# Reading a nanobody interface on a HEPN domain protein

Our target is a HEPN domain-containing protein from the Sulfolobaceae, a family of archaea, and the sequence we use may be just one domain of it. The site is a mostly helical surface with a loop at one side, where hydrophobic side chains lie among charged ones.

Here is the target: MAKWFEKSDKDKEVAYLLLDKGYYPEACFHAVMAVELRLKGVLVQTTGGIIYTHSIKRLLDEVAKIKNLQLNDKILDCANYLSLMYLGSRYPEEEIIDMDRSEGEKCVRCMETILSII

And here is our starting binder, a nanobody of 122 residues: QVQLQESGGGLVQAGGSLRLSCAKSGRTLFIISMGWFRQAPGKEREFVAAIVTEVDSTNYADSVKGRFTILRDKGMNTAYLQMNSLEPEDTAVYYCAAKVVLEGAVGPETFWGQGTQVTVSS

Co-folded model of the target and the binder:
């Protein structure tokens, strides 16, 4: 349990550092990892079970169900953006992406938004 | 330098209403959330309400649910607390807080206002 939250906090810190240094795809990767680990940590804490998926949307749906959270379209847009950026940052043949600063910032903003509602 | 200025406090009779405002000034990369805390004499500061500004998701302390509403104005970096059905137990200094990300920061940072007095007479 503490390991999930600790690892999530480290990925968040790394995401900020990479954003500041201009490594935008890498900042997005760590922002996604921070959210995924936090959601999994919450599920372990509340249910004792683990869902083996990388889908932010699926993890968020499960957490929302347990915590009775209302997921509006803006929250879902953040989750979908992070999922898209995760795919793009993971596969070199996706060769992504001249990701600019505004896109990297959006990854960090979406990360903080999701972390703030869960 | 981020600064928060509360306004709208004062004296009101039990059952009455009051609306607090909190204006943020200063440069930030973005605002994560804004919220209200309160502190009665001899007590610890306690959470009242918050709004996650990007998505307008709200959260309230159980003691104020159904009576207080947090709102914000996107164009002005301003949060409001509409307080209805006020009770003497709501008497406190109300503090605005903003959780923000500054340029070059390694994480979010919270800033606080100076507080505004709300007094509810019976």

We number sequentially along each chain, with no antibody scheme. Every structure and outcome here is computed, and nothing has been measured.

Let's walk across the starting interface. In the binder's CDR1, Leu29, Phe30 and Ile32 rest on the helical stretch from target Glu105 to Glu112. In CDR2, Val52 and Val55 meet around target Thr113, and Glu54 pairs with target Arg109. In CDR3, Val101 and Pro108 lean on target Tyr16, while Glu103 pairs with target Arg101. Each variant makes one edit to the running best, which for now is this starting design.

## 1. G107R in CDR3

We begin with G107R, which is predicted to bind far worse than the running best. Binder Gly107 only grazes target Tyr16, and with arginine there, the complex can no longer be modelled with confidence. Glycine takes up little room and allows unusual backbone angles, so a long, charged replacement may crowd the loop or change its shape.

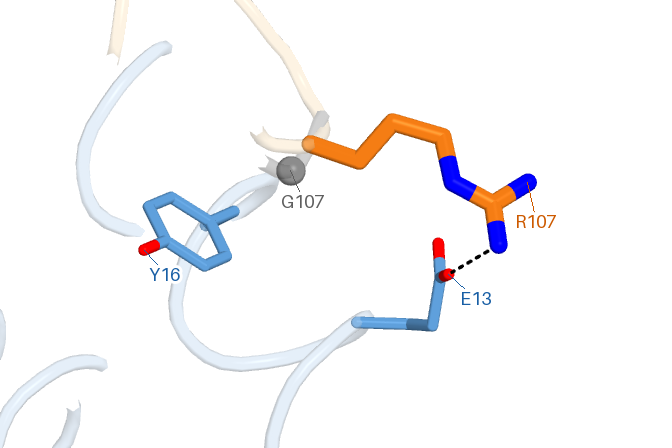
G107R near target Glu13 and Tyr16, with the old side chain in gray, the new one in orange and the target's residues in blue. Each close-up shows one of several predicted models, with close polar atoms joined by dashes; the description keeps to bonds found in a majority of the models.

## 2. F30Y in CDR1

With F30Y, the predicted interaction is severely undermined. Binder Phe30 lies against target Val108 and Arg109, while the tyrosine variant finds no reliable placement. All we have added is a hydroxyl. Perhaps the tip of the ring has no spare room, or no partner for a polar group.

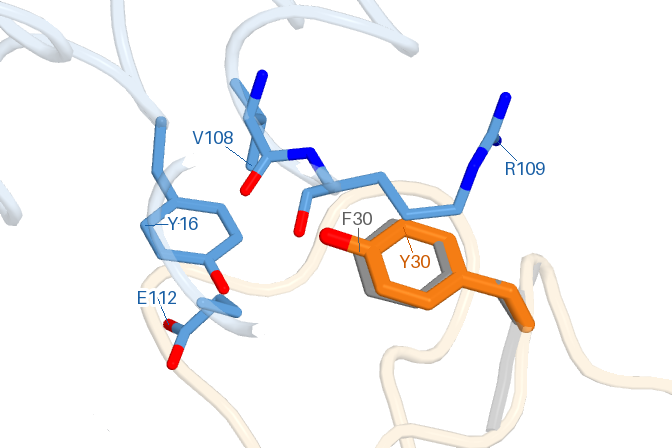
F30Y laid onto the earlier design's pose, with target Tyr16, Val108, Arg109 and Glu112.

## 3. I32V in CDR1

Check I32V in silico, and it looks like an upgrade. Binder Ile32 presses against target Glu112, whereas the shorter valine only brushes Glu112 and Ser116.

Now look further away. Binder Val106 gains contact with target Tyr16 and Leu17, while binder Val52 lets go of target Ser116 and binder Pro108 leaves Tyr16. Removing one carbon may let the nanobody settle differently, bringing CDR3 onto a hydrophobic patch. We carry I32V forward.

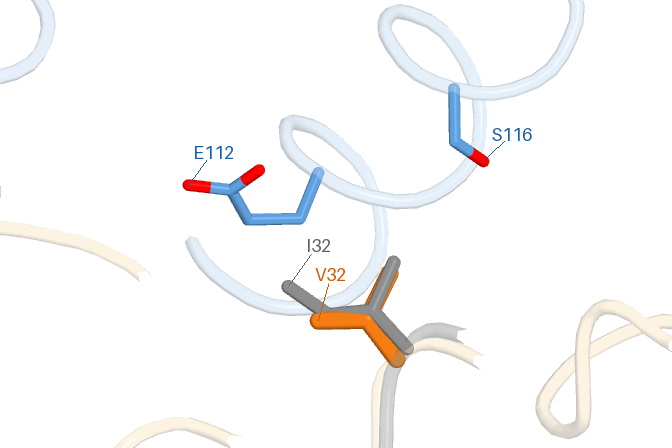
I32V beside target Glu112 and Ser116.

## 4. V101M in CDR3

As far as predicted binding goes, V101M is highly detrimental. Binder Val101 sits against the ring of target Tyr16, and methionine leaves us without a trustworthy model of the complex. Both side chains are hydrophobic, so shape is the likelier issue: valine is short and branched, methionine long and flexible.

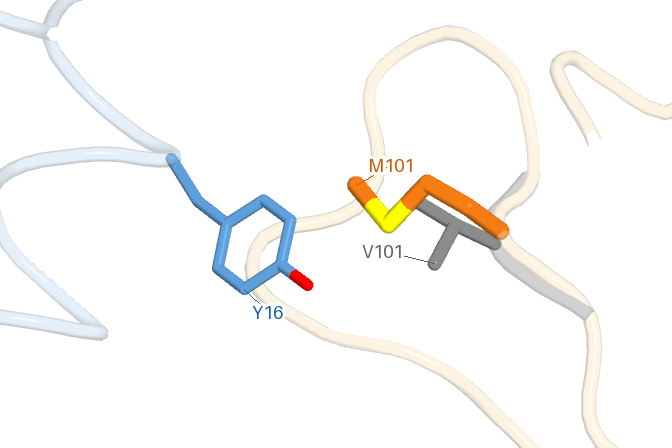
V101M beside target Tyr16.

## 5. V52A in CDR2

Set against the running best, V52A comes out far worse in the prediction. Binder Val52 rests on target Thr113, and the alanine variant has no well-defined binding position. Trimming two methyl groups plausibly leaves a gap where nonpolar surfaces used to meet.

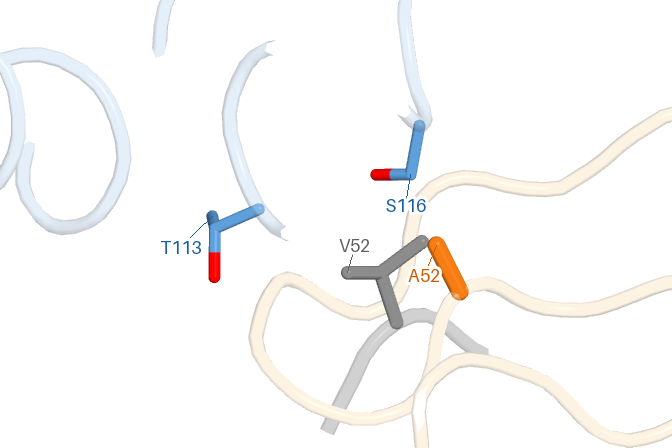
V52A beside target Thr113 and Ser116.

## 6. T53V in CDR2

Thanks to T53V, the modelled interaction is reinforced. Neither threonine nor valine at binder position 53 keeps a lasting contact with the target, so the contacts don't explain the gain. Swapping a hydroxyl for a methyl might help the loop hold its shape, but that is a guess. T53V joins I32V in the running best.

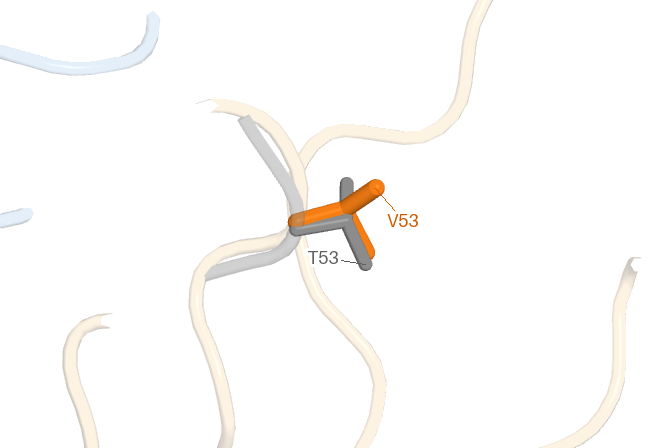
T53V, with no target residue close enough to be drawn.

## 7. F30G in CDR1

In silico, F30G looks like a major downgrade. In the running best, binder Phe30 covers target Glu112 as well as Val108 and Arg109. Glycine removes the whole side chain, and the binder's placement becomes uncertain. The ring probably supplies a broad nonpolar face for the valine and for the carbon stems of those charged residues.

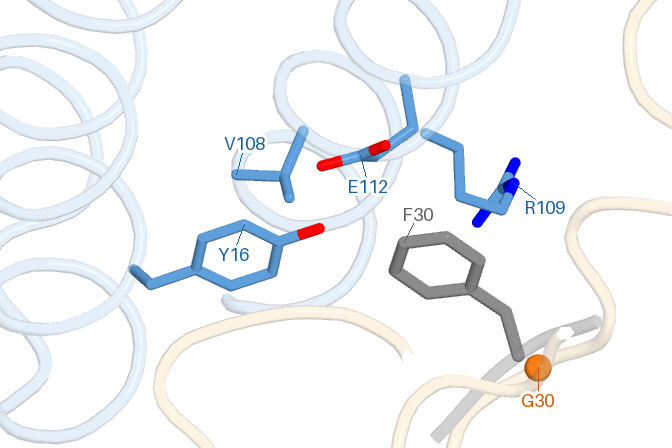
F30G laid onto the earlier design's pose, with target Tyr16, Val108, Arg109 and Glu112.

## 8. V55F in CDR2

For binding this target, V55F is predicted to be very harmful. Binder Val55 nestles among target Lys74, Ile75 and Thr113, and its backbone makes a hydrogen bond to target Asn72. Phenylalanine yields no dependable complex. A ring may simply be too big here, and pushing the loop outward would threaten that hydrogen bond too.

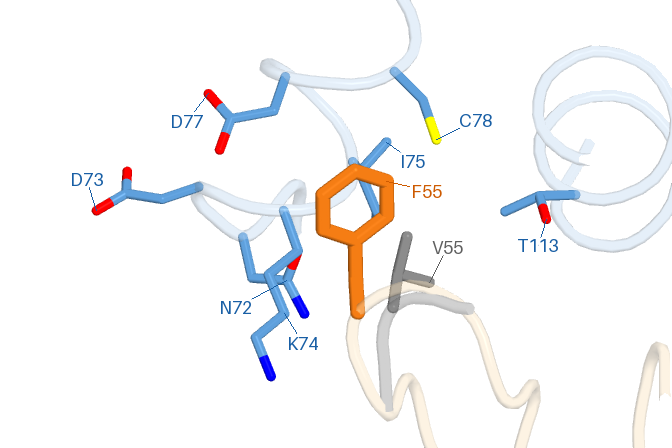
V55F laid onto the earlier design's pose, with target residues including Asn72, Lys74, Ile75 and Thr113.

## 9. E103S in CDR3

Next is E103S, whose predicted binding falls far below that of the running best. Binder Glu103 forms a salt bridge with target Arg101, although it also sits near the negative charge of target Asp20. Serine keeps no consistent hold on the target, and binder Val106 loses target Tyr16 as well. The salt bridge seems to be worth more than any relief from repulsion, and it may help position the loop.

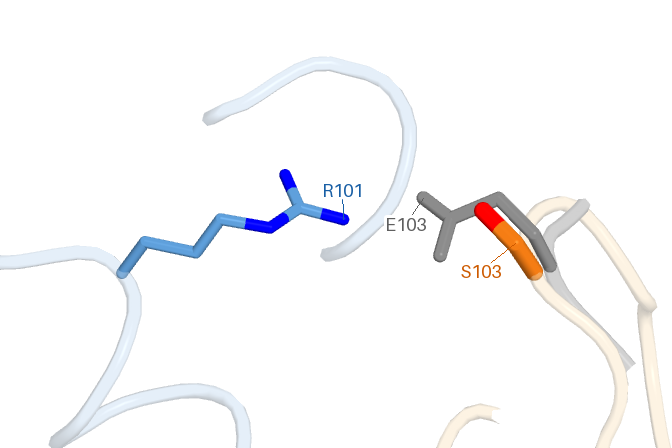
E103S near target Arg101.

## 10. L29G in CDR1

L29G greatly weakens the predicted interaction. Binder Leu29 lies along target Glu105, and with glycine we cannot say reliably where the binder sits. Remember that a glutamate has a nonpolar stem that leucine can cover. Glycine gives up that surface and may also make CDR1 floppier.

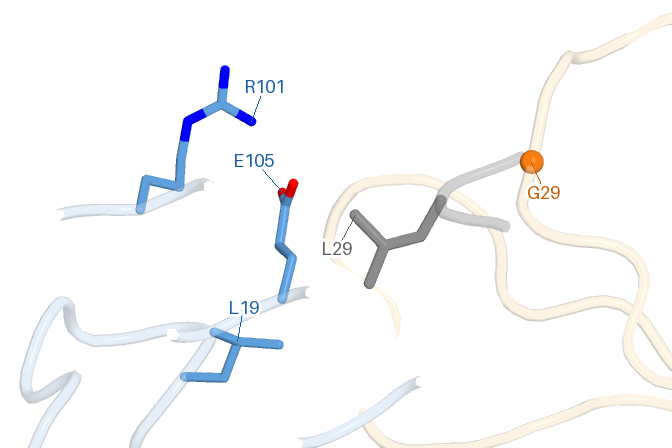
L29G near target Leu19, Arg101 and Glu105.

## 11. V55Y in CDR2

When we model V55Y, it looks like a steep downgrade. Valine's fit against target Lys74, Ile75 and Thr113, with its backbone bond to Asn72, again gives way to an unresolved complex. Tyrosine and phenylalanine differ in polarity but share their bulk, which points to size as the problem.

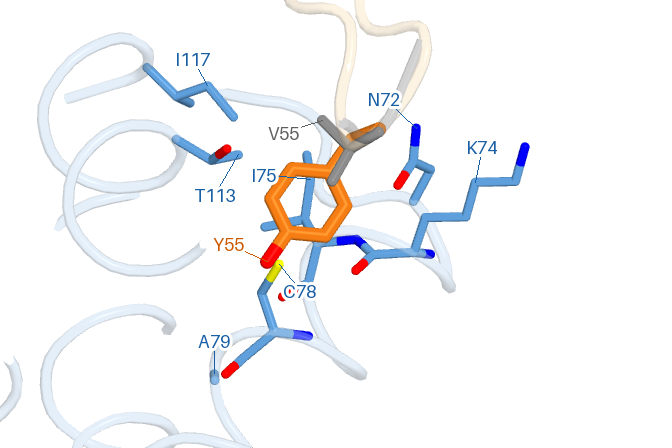
V55Y laid onto the earlier design's pose, with target residues including Asn72, Lys74, Ile75 and Thr113.

## 12. V52T in CDR2

Where predicted binding is concerned, V52T is strongly detrimental. That may surprise you, because threonine keeps valine's contact with target Thr113, reaches target Ile117 and makes a hydrogen bond to target Ser116. Meanwhile, though, binder Val106 slips off target Leu17.

The new hydrogen bond may not repay the cost of taking a hydroxyl out of water. Together with alanine, this suggests that position 52 needs both valine's size and its nonpolar character.

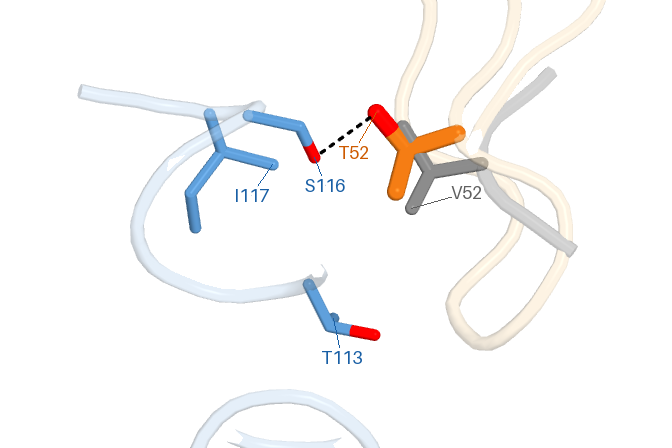
V52T beside target Thr113, Ser116 and Ile117.

## 13. F30Y in CDR1

We return to F30Y, now alongside I32V and T53V, and it is computed to be far worse than the running best. Binder Phe30 spans target Val108, Arg109 and Glu112, while tyrosine again gives no credible arrangement. Since glycine also fares badly, the position appears to want a ring with a nonpolar tip.

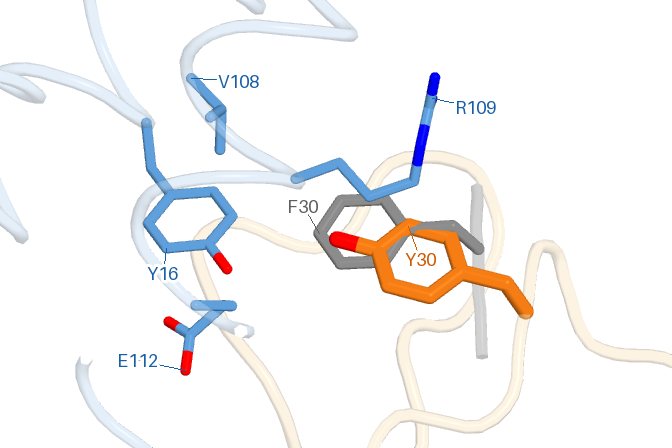
F30Y beside target Tyr16, Val108, Arg109 and Glu112.

## 14. S57Y in CDR2

Owing to S57Y, the predicted interaction grows stronger. Binder Ser57 only skims target Asn72, Ile75 and Ile117. Tyrosine settles against both isoleucines, and binder Val52 now reaches Ile117 too. The ring seems to cover a hydrophobic surface that serine was too small to use. Notice that the same side chain fares very differently at position 55, just two residues away. We carry S57Y forward.

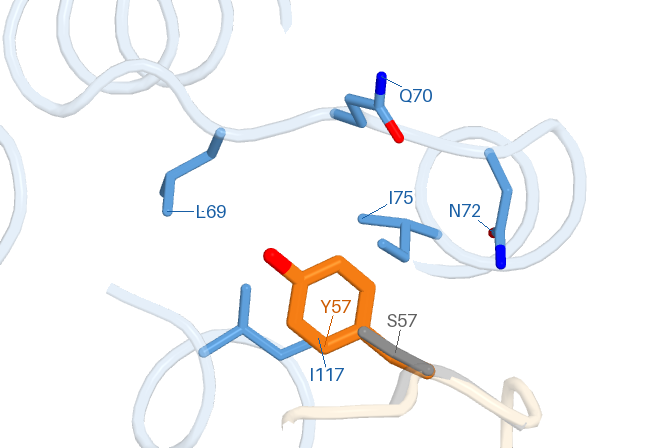
S57Y with target Leu69, Gln70, Asn72, Ile75 and Ile117.

## 15. V101S in CDR3

Tested computationally, V101S looks like a downgrade, though a milder one than methionine was. Like valine, serine touches target Tyr16, and it adds a hydrogen bond to it. But binder Val106 loses its own contact with that tyrosine. Taking serine and methionine together, a compact, branched, nonpolar side chain appears to suit this spot best.

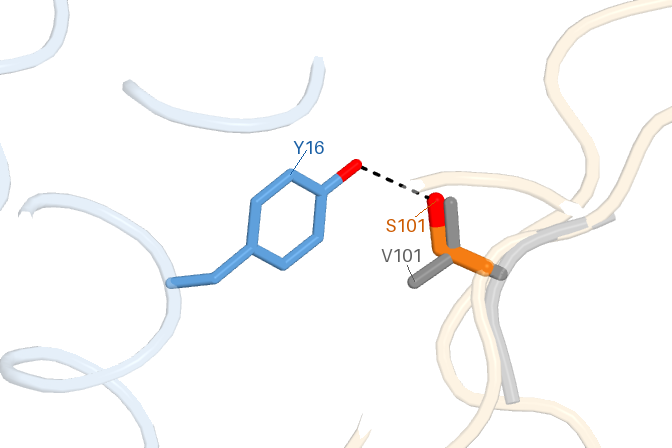
V101S beside target Tyr16.

## 16. G107W in CDR3

As for G107W, its predicted effect on binding is severely detrimental. Tryptophan, for all its size, makes only the same glancing contact with target Tyr16 as glycine, and binder Val52 loses target Ile117. That loss over in CDR2 hints at a shift of the whole binder. As with arginine, added bulk or lost backbone freedom could be responsible.

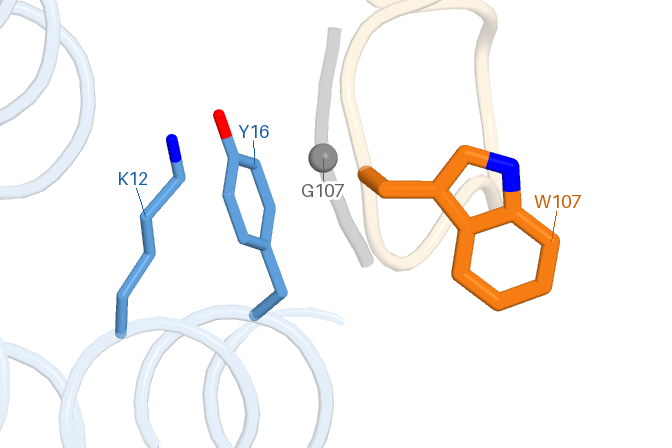
G107W near target Lys12 and Tyr16.

## The overall best design

The best design combines I32V, T53V and S57Y: QVQLQESGGGLVQAGGSLRLSCAKSGRTLFIVSMGWFRQAPGKEREFVAAIVVEVDYTNYADSVKGRFTILRDKGMNTAYLQMNSLEPEDTAVYYCAAKVVLEGAVGPETFWGQGTQVTVSS

It is predicted to bind far better than the start, and its interface is modelled with confidence. Binder Val32 now rests on target Glu112, and binder Val106 lies across target Glu13, Tyr16 and Leu17. Binder Asp56 forms a salt bridge with target Lys74, although the binder's own framework Lys74 remains near that same positive charge.

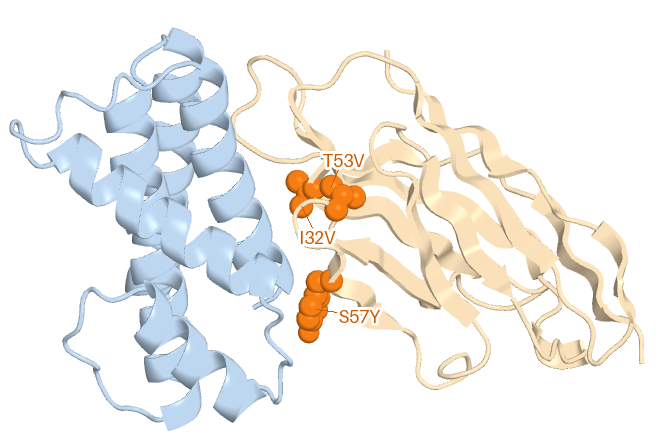
The whole final complex, with the target in pale blue, the binder in pale orange and the side chains that differ from the start as orange spheres.

## What this target wants from a binder

The predictions favor closely fitted nonpolar side chains across all three loops. In CDR1, that means leucine at 29 along target Glu105, phenylalanine at 30 over target Val108, Arg109 and Glu112, and valine rather than isoleucine at 32. In CDR2, it means valines at 52 and 55 around target Thr113, another at 53 without direct contact, and tyrosine at 57 over target Ile75 and Ile117. In CDR3, they favor valine at 101 against target Tyr16, glycine at 107, and glutamate at 103 to pair with target Arg101.

Binder Glu54, Asp56 and Val106 also contribute contacts, though no variant tests them directly. Val106 is worth watching, since it loses ground in several variants predicted to bind worse.

What the predictions disfavor is bulk at 55 or 107, a longer chain at 101, stripping down 29, 30, 52 or 103, and hydroxyls at 30, 52 or 101. On this surface, a new hydrogen bond appears to be a poor trade for a good nonpolar fit.